# Mutating an antibody Fv against a FeoA-like domain

The target is a ferrous iron transporter FeoA-like domain-containing protein from Synergistota, or one domain of it: MCPITIAPEGSEVTVARVAGGCESCRRLSELGLVPGVKVNVVQNSGGPLLLKIGESRFALGQGMALKVFVNGPCA

The starting Fv is: VH: EVQLQQSGVELVRAGSSVKMSCKASGYTFTDYLDNWVKQRPGQGLEWIGYNLDDDDITAYNEKFKGKTTLTVDKSSSTAYMQLRSLTSEDSAVYFCARRILNDEDKFELYWGQGTTLTVSS VL: DIQMTQIPSSLSASLGDRVSISCRASQDLRGRLNWYQQKPDGTIKLLIYFAKNLNSGVPSRFSGSGSGTDYSLTISNLEQEDIATYFCQQLNSLPFTFGGGTKLEIK

The predicted pose of the binder on its target:
């Protein structure tokens, strides 16, 4: 289990846990980042992560992304 | 500059355990992840691990797994590192480094002053 | 584990000089490299985050560059207060390994 911030570009990971307080968890869940969801890591080259869930794409900053812990390829 | 306050110098006997602390002075952080780092005298830095909370969100360098336990008391915003089965190889300065998990793209990191551990036989 | 090779291990320079410190990684870091300064009293602070970003309160004579496996820290117009040991750290993959350090002295 590792933070999504270190996941390889092009990988598919599964959300295992979301950390932080109620405010952070609510904001992340509104993006679809809840336990069990599969996420494609479209871009992860040093700036904000570009993530895809289903057909939806969104950017996630490094600070928020550090609260998302995943199973799958951890570099 | 903001610094974390770490517990004081420890002189302990081989085979025992020690628990050291790391706490912010004069402010409160809501979401943070504490890294721990070892530095033996005259040597470089080794990453020990991080902890976000005591439940499941911990990562260890495999070298320190079994030697160390990382915990956090969220109510007091205090991080702890316990070292067990101490040997002379554990004599070092131990630093905490607190990364703030904010909504911004900035890297916000604060270091403690270090805790010196001396293990005697 | 990602191996971090930091060169030189020690460096002697004069006030006003421009010096550079190198870190090479065994794998692509995707820019996930920080630079730290450890003063002689043992205190550590963040200088540069993610290869190129100057941390708040750090003098602009410090700069970071590099990508992939090769990174450098440059200090221009060296000052007495810059006497310290400098470390790089990769944050690309666990465990987050450090370079061996560079001890900077004024001759």
């Amino acid at each position: 289990m590792c933070p999504i911030t270190i996941a390889p570009e092009g990988s598919e990971v599964t959300v295992a846990r979301v950390a932080g307080g109620c405010e952070s968890c609510r904001r992340l869940s509104e993006l679809g980042l809840v336990p069990g969801v599969k996420v494609n890591v479209v871009q992860n080259s040093g700036g904000p992560l570009l993530l895809k869930i289903g057909e939806s794409r969104f950017a996630l900053g490094q600070g928020m992304a550090l609260k998302v812990f995943v199973n799958g390829p951890c570099a | 500059e903001v610094q974390l306050q770490q517990s004081g110098v420890e002189l302990v006997r081989a085979g025992s355990s020690v628990k050291m602390s790391c706490k912010a002075s004069g402010y409160t952080f809501t979401d943070y992840l504490d890294n721990w780092v070892k530095q033996r005298p005259g040597q470089g830095l080794e990453w020990i691990g991080y902890n976000l909370d005591d439940d499941d969100i911990t990562a260890y360098n495999e070298k320190f797994k079994g030697k160390t336990t990382l915990t956090v008391d969220k109510s007091s915003s205090t991080a702890y590192m316990q070292l067990r089965s101490l040997t002379s190889e554990d004599s070092a300065v131990y630093f905490c480094a607190r990364r703030i998990l904010n909504d911004e793209d900035k890297f916000e990191l604060y270091w403690g002053q270090g805790t010196t551990l001396t293990v005697s036989s | 584990d990602i191996q971090m090779t930091q060169i030189p291990s020690s460096l002697s320079a004069s006030l006003g000089d421009r010096v550079s410190i190198s870190c090479r990684a065994s794998q692509d870091l995707r820019g996930r490299l920080n630079w730290y300064q450890q003063k002689p009293d043992g205190t550590i602070k963040l200088l540069i985050y993610f290869a190129k970003n100057l941390n708040s309160g750090v003098p602009s004579r410090f700069s970071g560059s590099g990508s992939g496996t090769d990174y450098s820290l440059t200090i221009s117009n060296l000052e007495q207060e810059d006497i310290a040991t400098y470390f790089c750290q990769q944050l690309n993959s666990l465990p987050f390994t450090f370079g061996g350090g560079t001890k900077l002295e004024i001759k």

Heavy- and light-chain residues carry the prefixes H: and L:, target residues have none, and numbering runs sequentially along each chain. All structures and outcomes here are computed, and none has been confirmed by experiment.

The site combines helix, strand and loop. In the starting model, CDR-H1 lies against G20 and G21, CDR-H2 covers the strand residues R17 and F69, and CDR-H3 meets the helix bearing M64, L66 and K67. The light chain reaches T5 to A7, N44 and the terminal A75. Each mutant is made from, and compared with, the best design so far, called the working design.

1. L:L91I + L:N92G changes two adjacent CDR-L3 residues that only graze I6. The pair is predicted to be strongly deleterious and is dropped. No reliable binding mode emerges, so there are no new contacts to read. A β-branched residue beside a flexible glycine may disturb the loop, but this mutant cannot separate their effects.

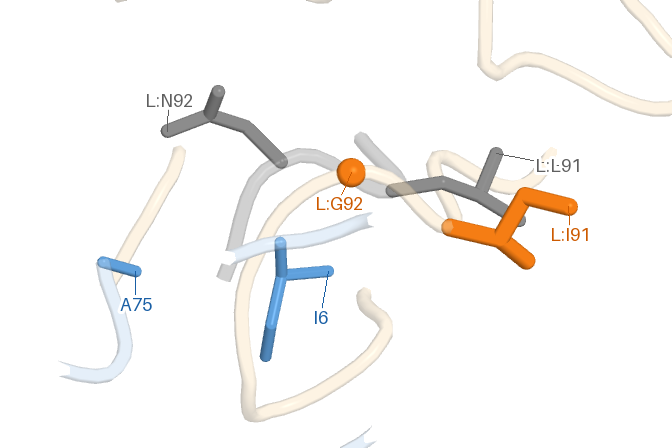
L:L91I + L:N92G near I6 and A75, with old side chains in gray, new ones in orange and target residues in blue. Each close-up shows one of several predicted models, with close polar atoms joined by dashes; the discussion ignores those that don't recur across predictions.

2. H:D103M replaces a CDR-H3 aspartate that rests against M64 and forms a salt bridge with K67. Predicted affinity falls, and the aspartate stays. Methionine keeps M64 and reaches R27, but the salt bridge goes, as does the hydrogen bond from L:R30 to the N44 backbone. The extra packing apparently does not repay the lost polar interactions.

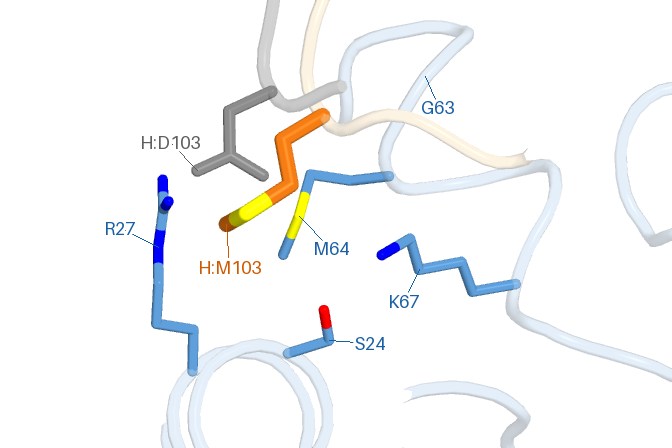
H:D103M with S24, R27, G63, M64 and K67.

3. H:D56S + L:L94Y alters a CDR-H2 aspartate salt-bridged to R17 and a CDR-L3 leucine in faint contact with C2 and I6. The modelled interaction gets stronger, and this becomes the working design. The tyrosine lies against C2 and I6 and hydrogen-bonds to the M1 backbone. H:S56 hardly reaches R17, which now meets H:L52 and pairs with H:D31, at the expense of that aspartate's bridge to K67. Better filling near the target's N-terminus could explain the gain, but so could the rearrangement around R17.

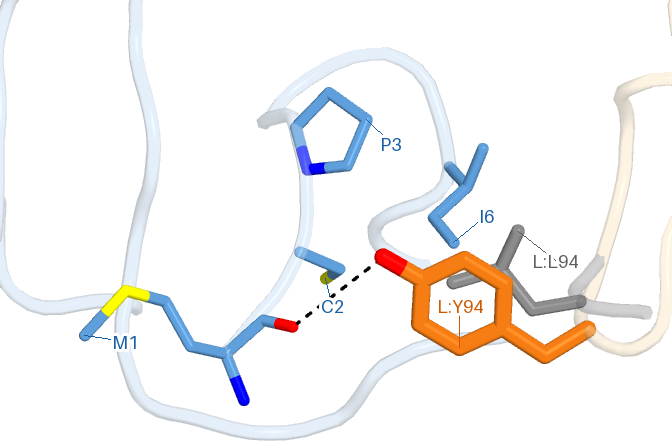
L:L94Y with M1, C2, P3 and I6.

4. L:N92G, now alone, removes a side chain that brushes I6 and A75. It is predicted to be neutral and is not kept. Glycine makes the same marginal contacts, while neighboring L:S93 adds a hydrogen bond to the A75 backbone. The asparagine side chain seems to contribute little.

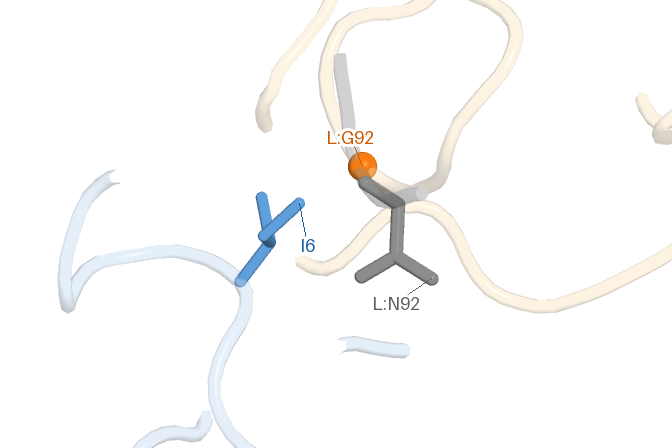
L:N92G beside I6.

5. H:N102G strips the side chain from a CDR-H3 residue whose backbone hydrogen-bonds to K67. This mutation is expected to help and joins the working design. The glycine backbone keeps K67 and adds bonds to S24 and the G21 main chain, while H:D103 gains one to the C22 backbone. Glycine's small size and conformational freedom probably let the loop settle closer to this stretch of the target.

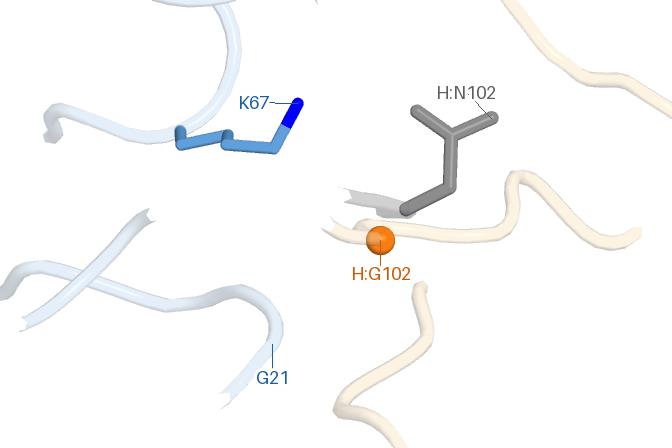
H:N102G with G21 and K67.

6. L:R32S shortens a CDR-L1 arginine that lies along T5 and hydrogen-bonds to its backbone, as well as to N44 and Q62. Predicted affinity falls sharply, so the arginine is retained. Serine merely skims G46, and H:R99 loses its bond to the L66 backbone. A new main-chain bond between L:R30 and G46 does not compensate. Arginine's reach and multiple donors are probably what tie these separate target segments together.

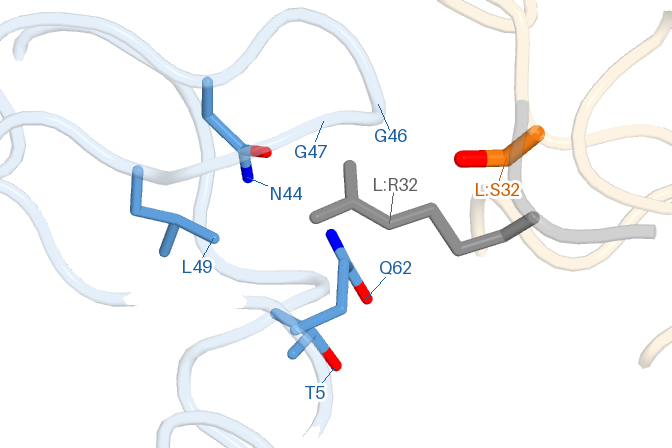
L:R32S among T5, N44, G46, G47, L49 and Q62.

7. H:L52V trims a CDR-H2 leucine nestled against R17 and A19. The change is predicted to destabilize the complex greatly and is discarded. Valine contacts F69 instead. Although a few contacts form elsewhere, H:D31 loses its R17 salt bridge, its packing against A19 and its bond to the G20 backbone. The longer leucine may therefore help hold the target in register with CDR-H1.

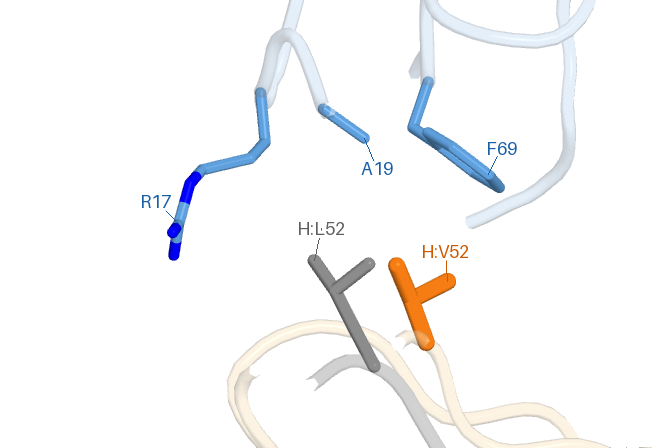
H:L52V with R17, A19 and F69.

8. H:I57V + H:E104S changes an isoleucine that touches M1, R17 and F69, and a glutamate whose backbone bonds to K67. Together they are expected to hurt, and neither is carried forward. Valine keeps the same partners, whereas serine loses the K67 bond and only grazes G63. The H:D31 bridge to R17 and the H:R99 bond to L66 also disappear. Looser CDR-H2 packing or a shifted CDR-H3 could be responsible.

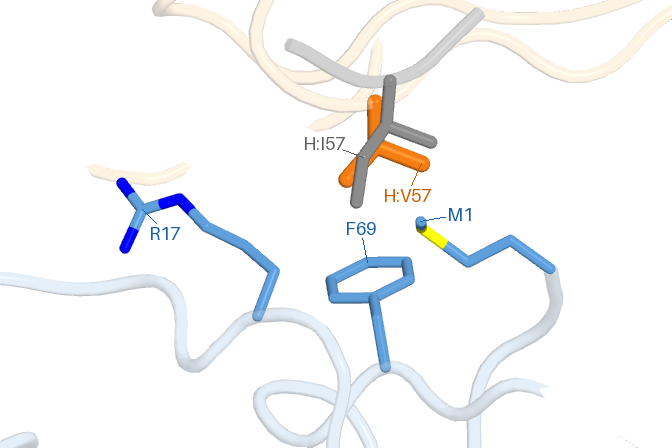
H:I57V with M1, R17 and F69.

9. H:F107L + L:F96T replaces two phenylalanines, which sit against L66 and I6 respectively. The modelled interaction gets far weaker, and both rings stay. The Fv can no longer be placed on the target with confidence. These aromatics plausibly cover hydrophobic target side chains while supporting the two CDR3 loops, though either mutation might account for most of the loss.

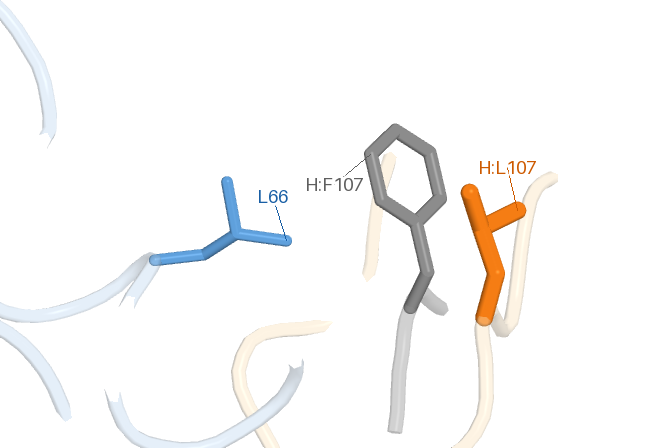
H:F107L beside L66.

10. H:R99K exchanges one cation for another where the arginine leans on L66 and hydrogen-bonds to its backbone. Predicted affinity is essentially unchanged, and the working design stands. Lysine gives up the bond and most of the contact, while H:L101 picks up F69. Either that packing compensates or the arginine's bond is worth little.

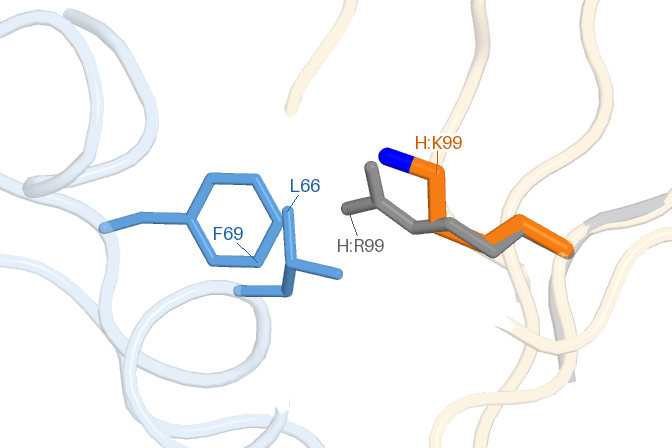
H:R99K with L66 and F69.

11. H:Y50V + H:D54W alters a CDR-H2 tyrosine loosely bordering M1, C2, P3 and F69, and an aspartate salt-bridged to R17. The combination is expected to hurt badly and is set aside. The model finds no trustworthy arrangement for this complex. Tryptophan puts bulk in place of a complementary charge and valine may leave a cavity, but their shares cannot be told apart.

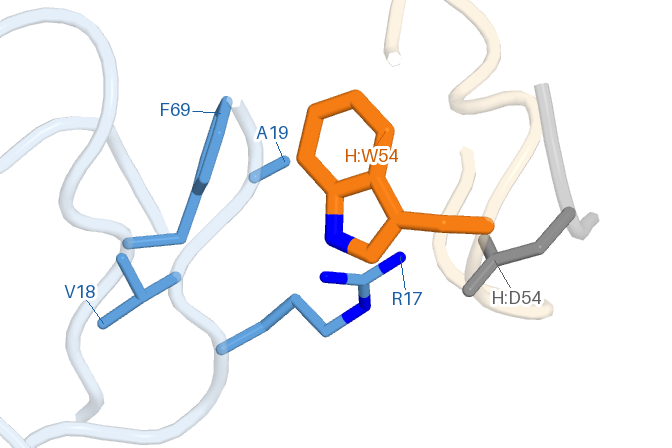
H:D54W laid onto the working design's pose, with R17, V18, A19 and F69.

12. H:D54Y replaces the same R17-pairing aspartate, leaving H:Y50 intact. It is predicted to be strongly deleterious, so H:D54 remains. Tyrosine finds no stable partner, H:D31 loses its A19 contact and G20 hydrogen bond, and L:R32 releases Q62. Both aromatic substitutions are consistent with a need for a small acidic residue beside R17, although charge and size change together.

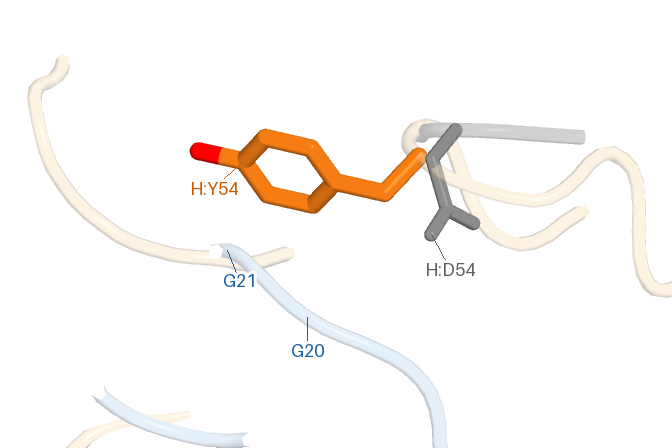
H:D54Y near G20 and G21, with the previous binder laid onto the mutant's pose.

13. H:L101E puts a charge on a CDR-H3 residue that contacts A19 and shares a main-chain hydrogen bond with G21. The modelled interaction is about as strong as before, and leucine is kept. Glutamate preserves both contacts, with only the packing of H:D31 against G20 lost. This position probably works through its backbone and the inner carbons of its side chain, which both residues supply.

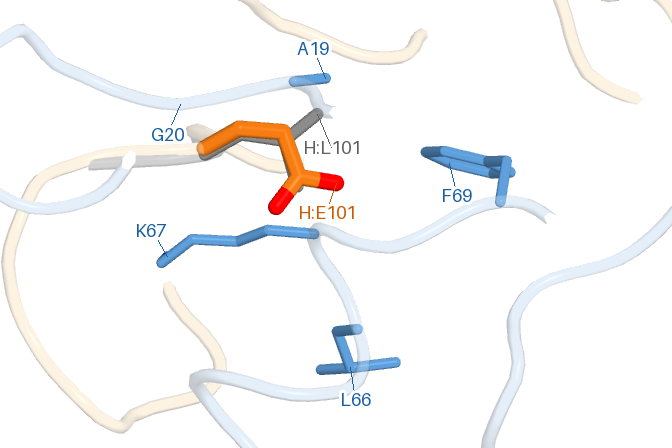
H:L101E with A19, G20, L66, K67 and F69.

14. H:T30E + L:R30L changes a threonine resting on G21 and an arginine that bonds to the I6 and A7 backbones while lying against I6, N44 and S45. Predicted affinity falls, and neither mutation is adopted. Glutamate makes no lasting contact, and leucine retains only S45. The main-chain bond between H:G102 and G21 is also lost. Removing the arginine's donors is a plausible cause, but so is disturbance around G21.

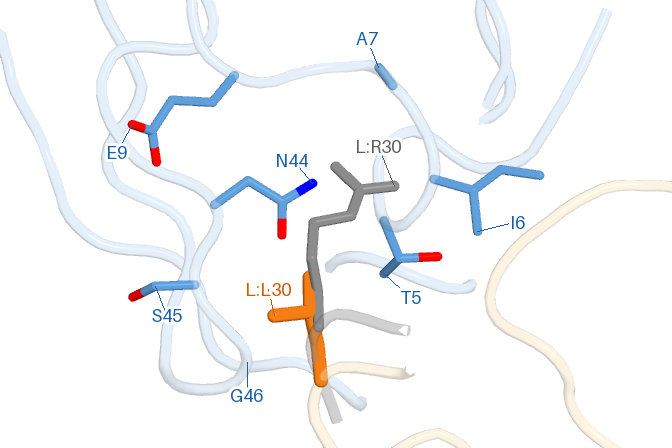
L:R30L with nearby target residues, including I6, A7, N44 and S45.

15. H:Y50M substitutes a flexible chain for the ring that lightly touches M1, C2, P3 and F69. This is predicted to destabilize the complex severely, and tyrosine stays. Methionine settles against P3, several contacts appear elsewhere, and H:R99 loses its bond to L66. The contacts do not explain so large an effect, since H:R99K loses that bond without a penalty. The ring may instead shape the surrounding binding surface.

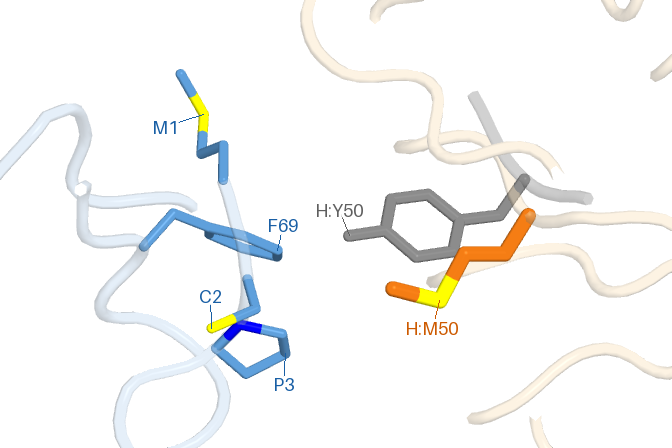
H:Y50M with M1, C2, P3 and F69.

16. L:L91I, by itself, moves the branch point of a side chain at the fringe of I6. The mutation is predicted to be neutral and is not taken up. Isoleucine has no persistent target contact, and L:S93 leaves A75, while L:R30 and L:R32 gain bonds to the target backbone. Both mutations of mutant 1 are thus tolerated singly, so their joint penalty may reflect the combination or the earlier background.

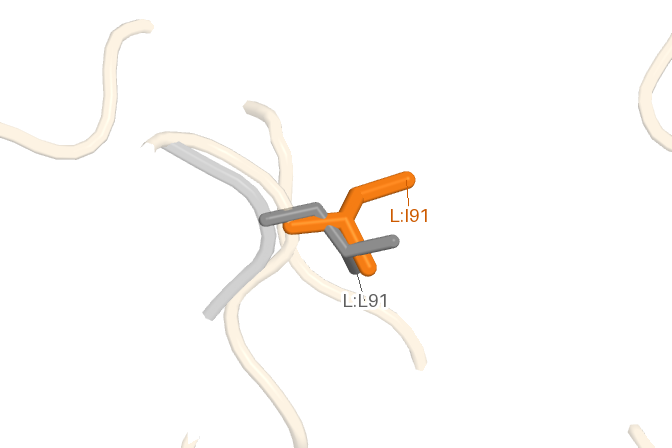
L:L91I, with no target residue near enough to draw.

17. H:I57L + L:Y94F reshapes the side chain touching M1, R17 and F69, and removes the hydroxyl from the tyrosine that bonds to the M1 backbone and covers C2 and I6. The modelled interaction gets much weaker, and the pair is rejected. Leucine loses F69, while phenylalanine keeps its packing but lacks the M1 bond. CDR-H3 also gives up hydrogen bonds to G21 and S24. The hydroxyl, the isoleucine's shape or both may help seat the whole Fv.

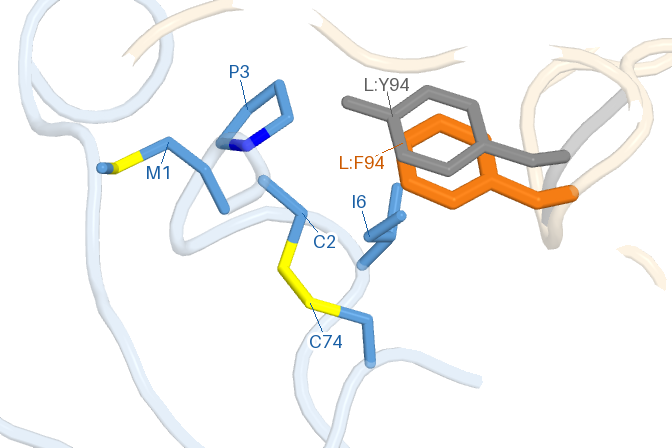
L:Y94F with M1, C2, P3, I6 and C74.

The best design overall is mutant 5, which carries H:D56S + H:N102G + L:L94Y and has a far higher predicted affinity than the start, with a confidently modelled interface: VH: EVQLQQSGVELVRAGSSVKMSCKASGYTFTDYLDNWVKQRPGQGLEWIGYNLDDDSITAYNEKFKGKTTLTVDKSSSTAYMQLRSLTSEDSAVYFCARRILGDEDKFELYWGQGTTLTVSS VL: DIQMTQIPSSLSASLGDRVSISCRASQDLRGRLNWYQQKPDGTIKLLIYFAKNLNSGVPSRFSGSGSGTDYSLTISNLEQEDIATYFCQQLNSYPFTFGGGTKLEIK

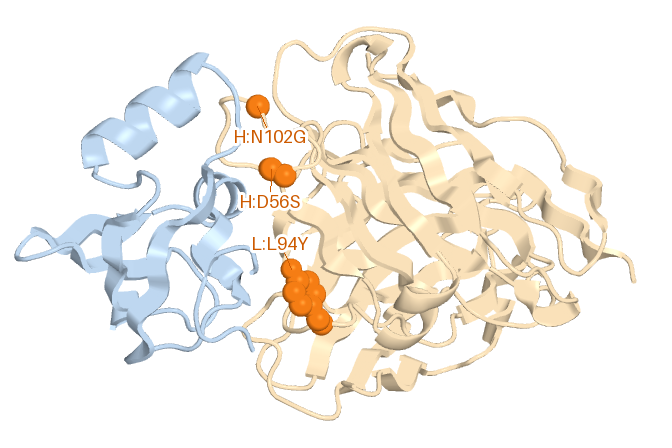
The final complex, with the target in pale blue, the Fv in pale orange and side chains that differ from the start as orange spheres.

The predictions favor a binder that hydrogen-bonds extensively to this target's backbone. In CDR-H3, that means glycine at H:102 against G21 and S24, followed by aspartate at H:103, which in the final model bonds to the main chain from C22 to S24. In the light chain, it means long hydrogen-bond donors, most clearly L:R32 at T5, N44 and Q62. L:R30 at I6 and A7 and L:Y94 at M1 also appear favored, though the evidence comes only from paired mutations.

Around R17, the models favor the carboxylates of H:D54 and H:D31 beside a full-length leucine at H:52, with tyrosine retained at H:50 despite its light contacts. Hydrophobic cover comes from H:I57 on F69, H:F107 on L66 and L:F96 on I6, each likewise tested only in a double mutant.

H:99, H:101, L:91 and L:92 each tolerate the single substitution tried. The predictions argue against shortening L:R32 or H:L52, placing an aromatic at H:54, removing the H:Y50 ring, or assuming that conservative or individually neutral mutations are safe to combine.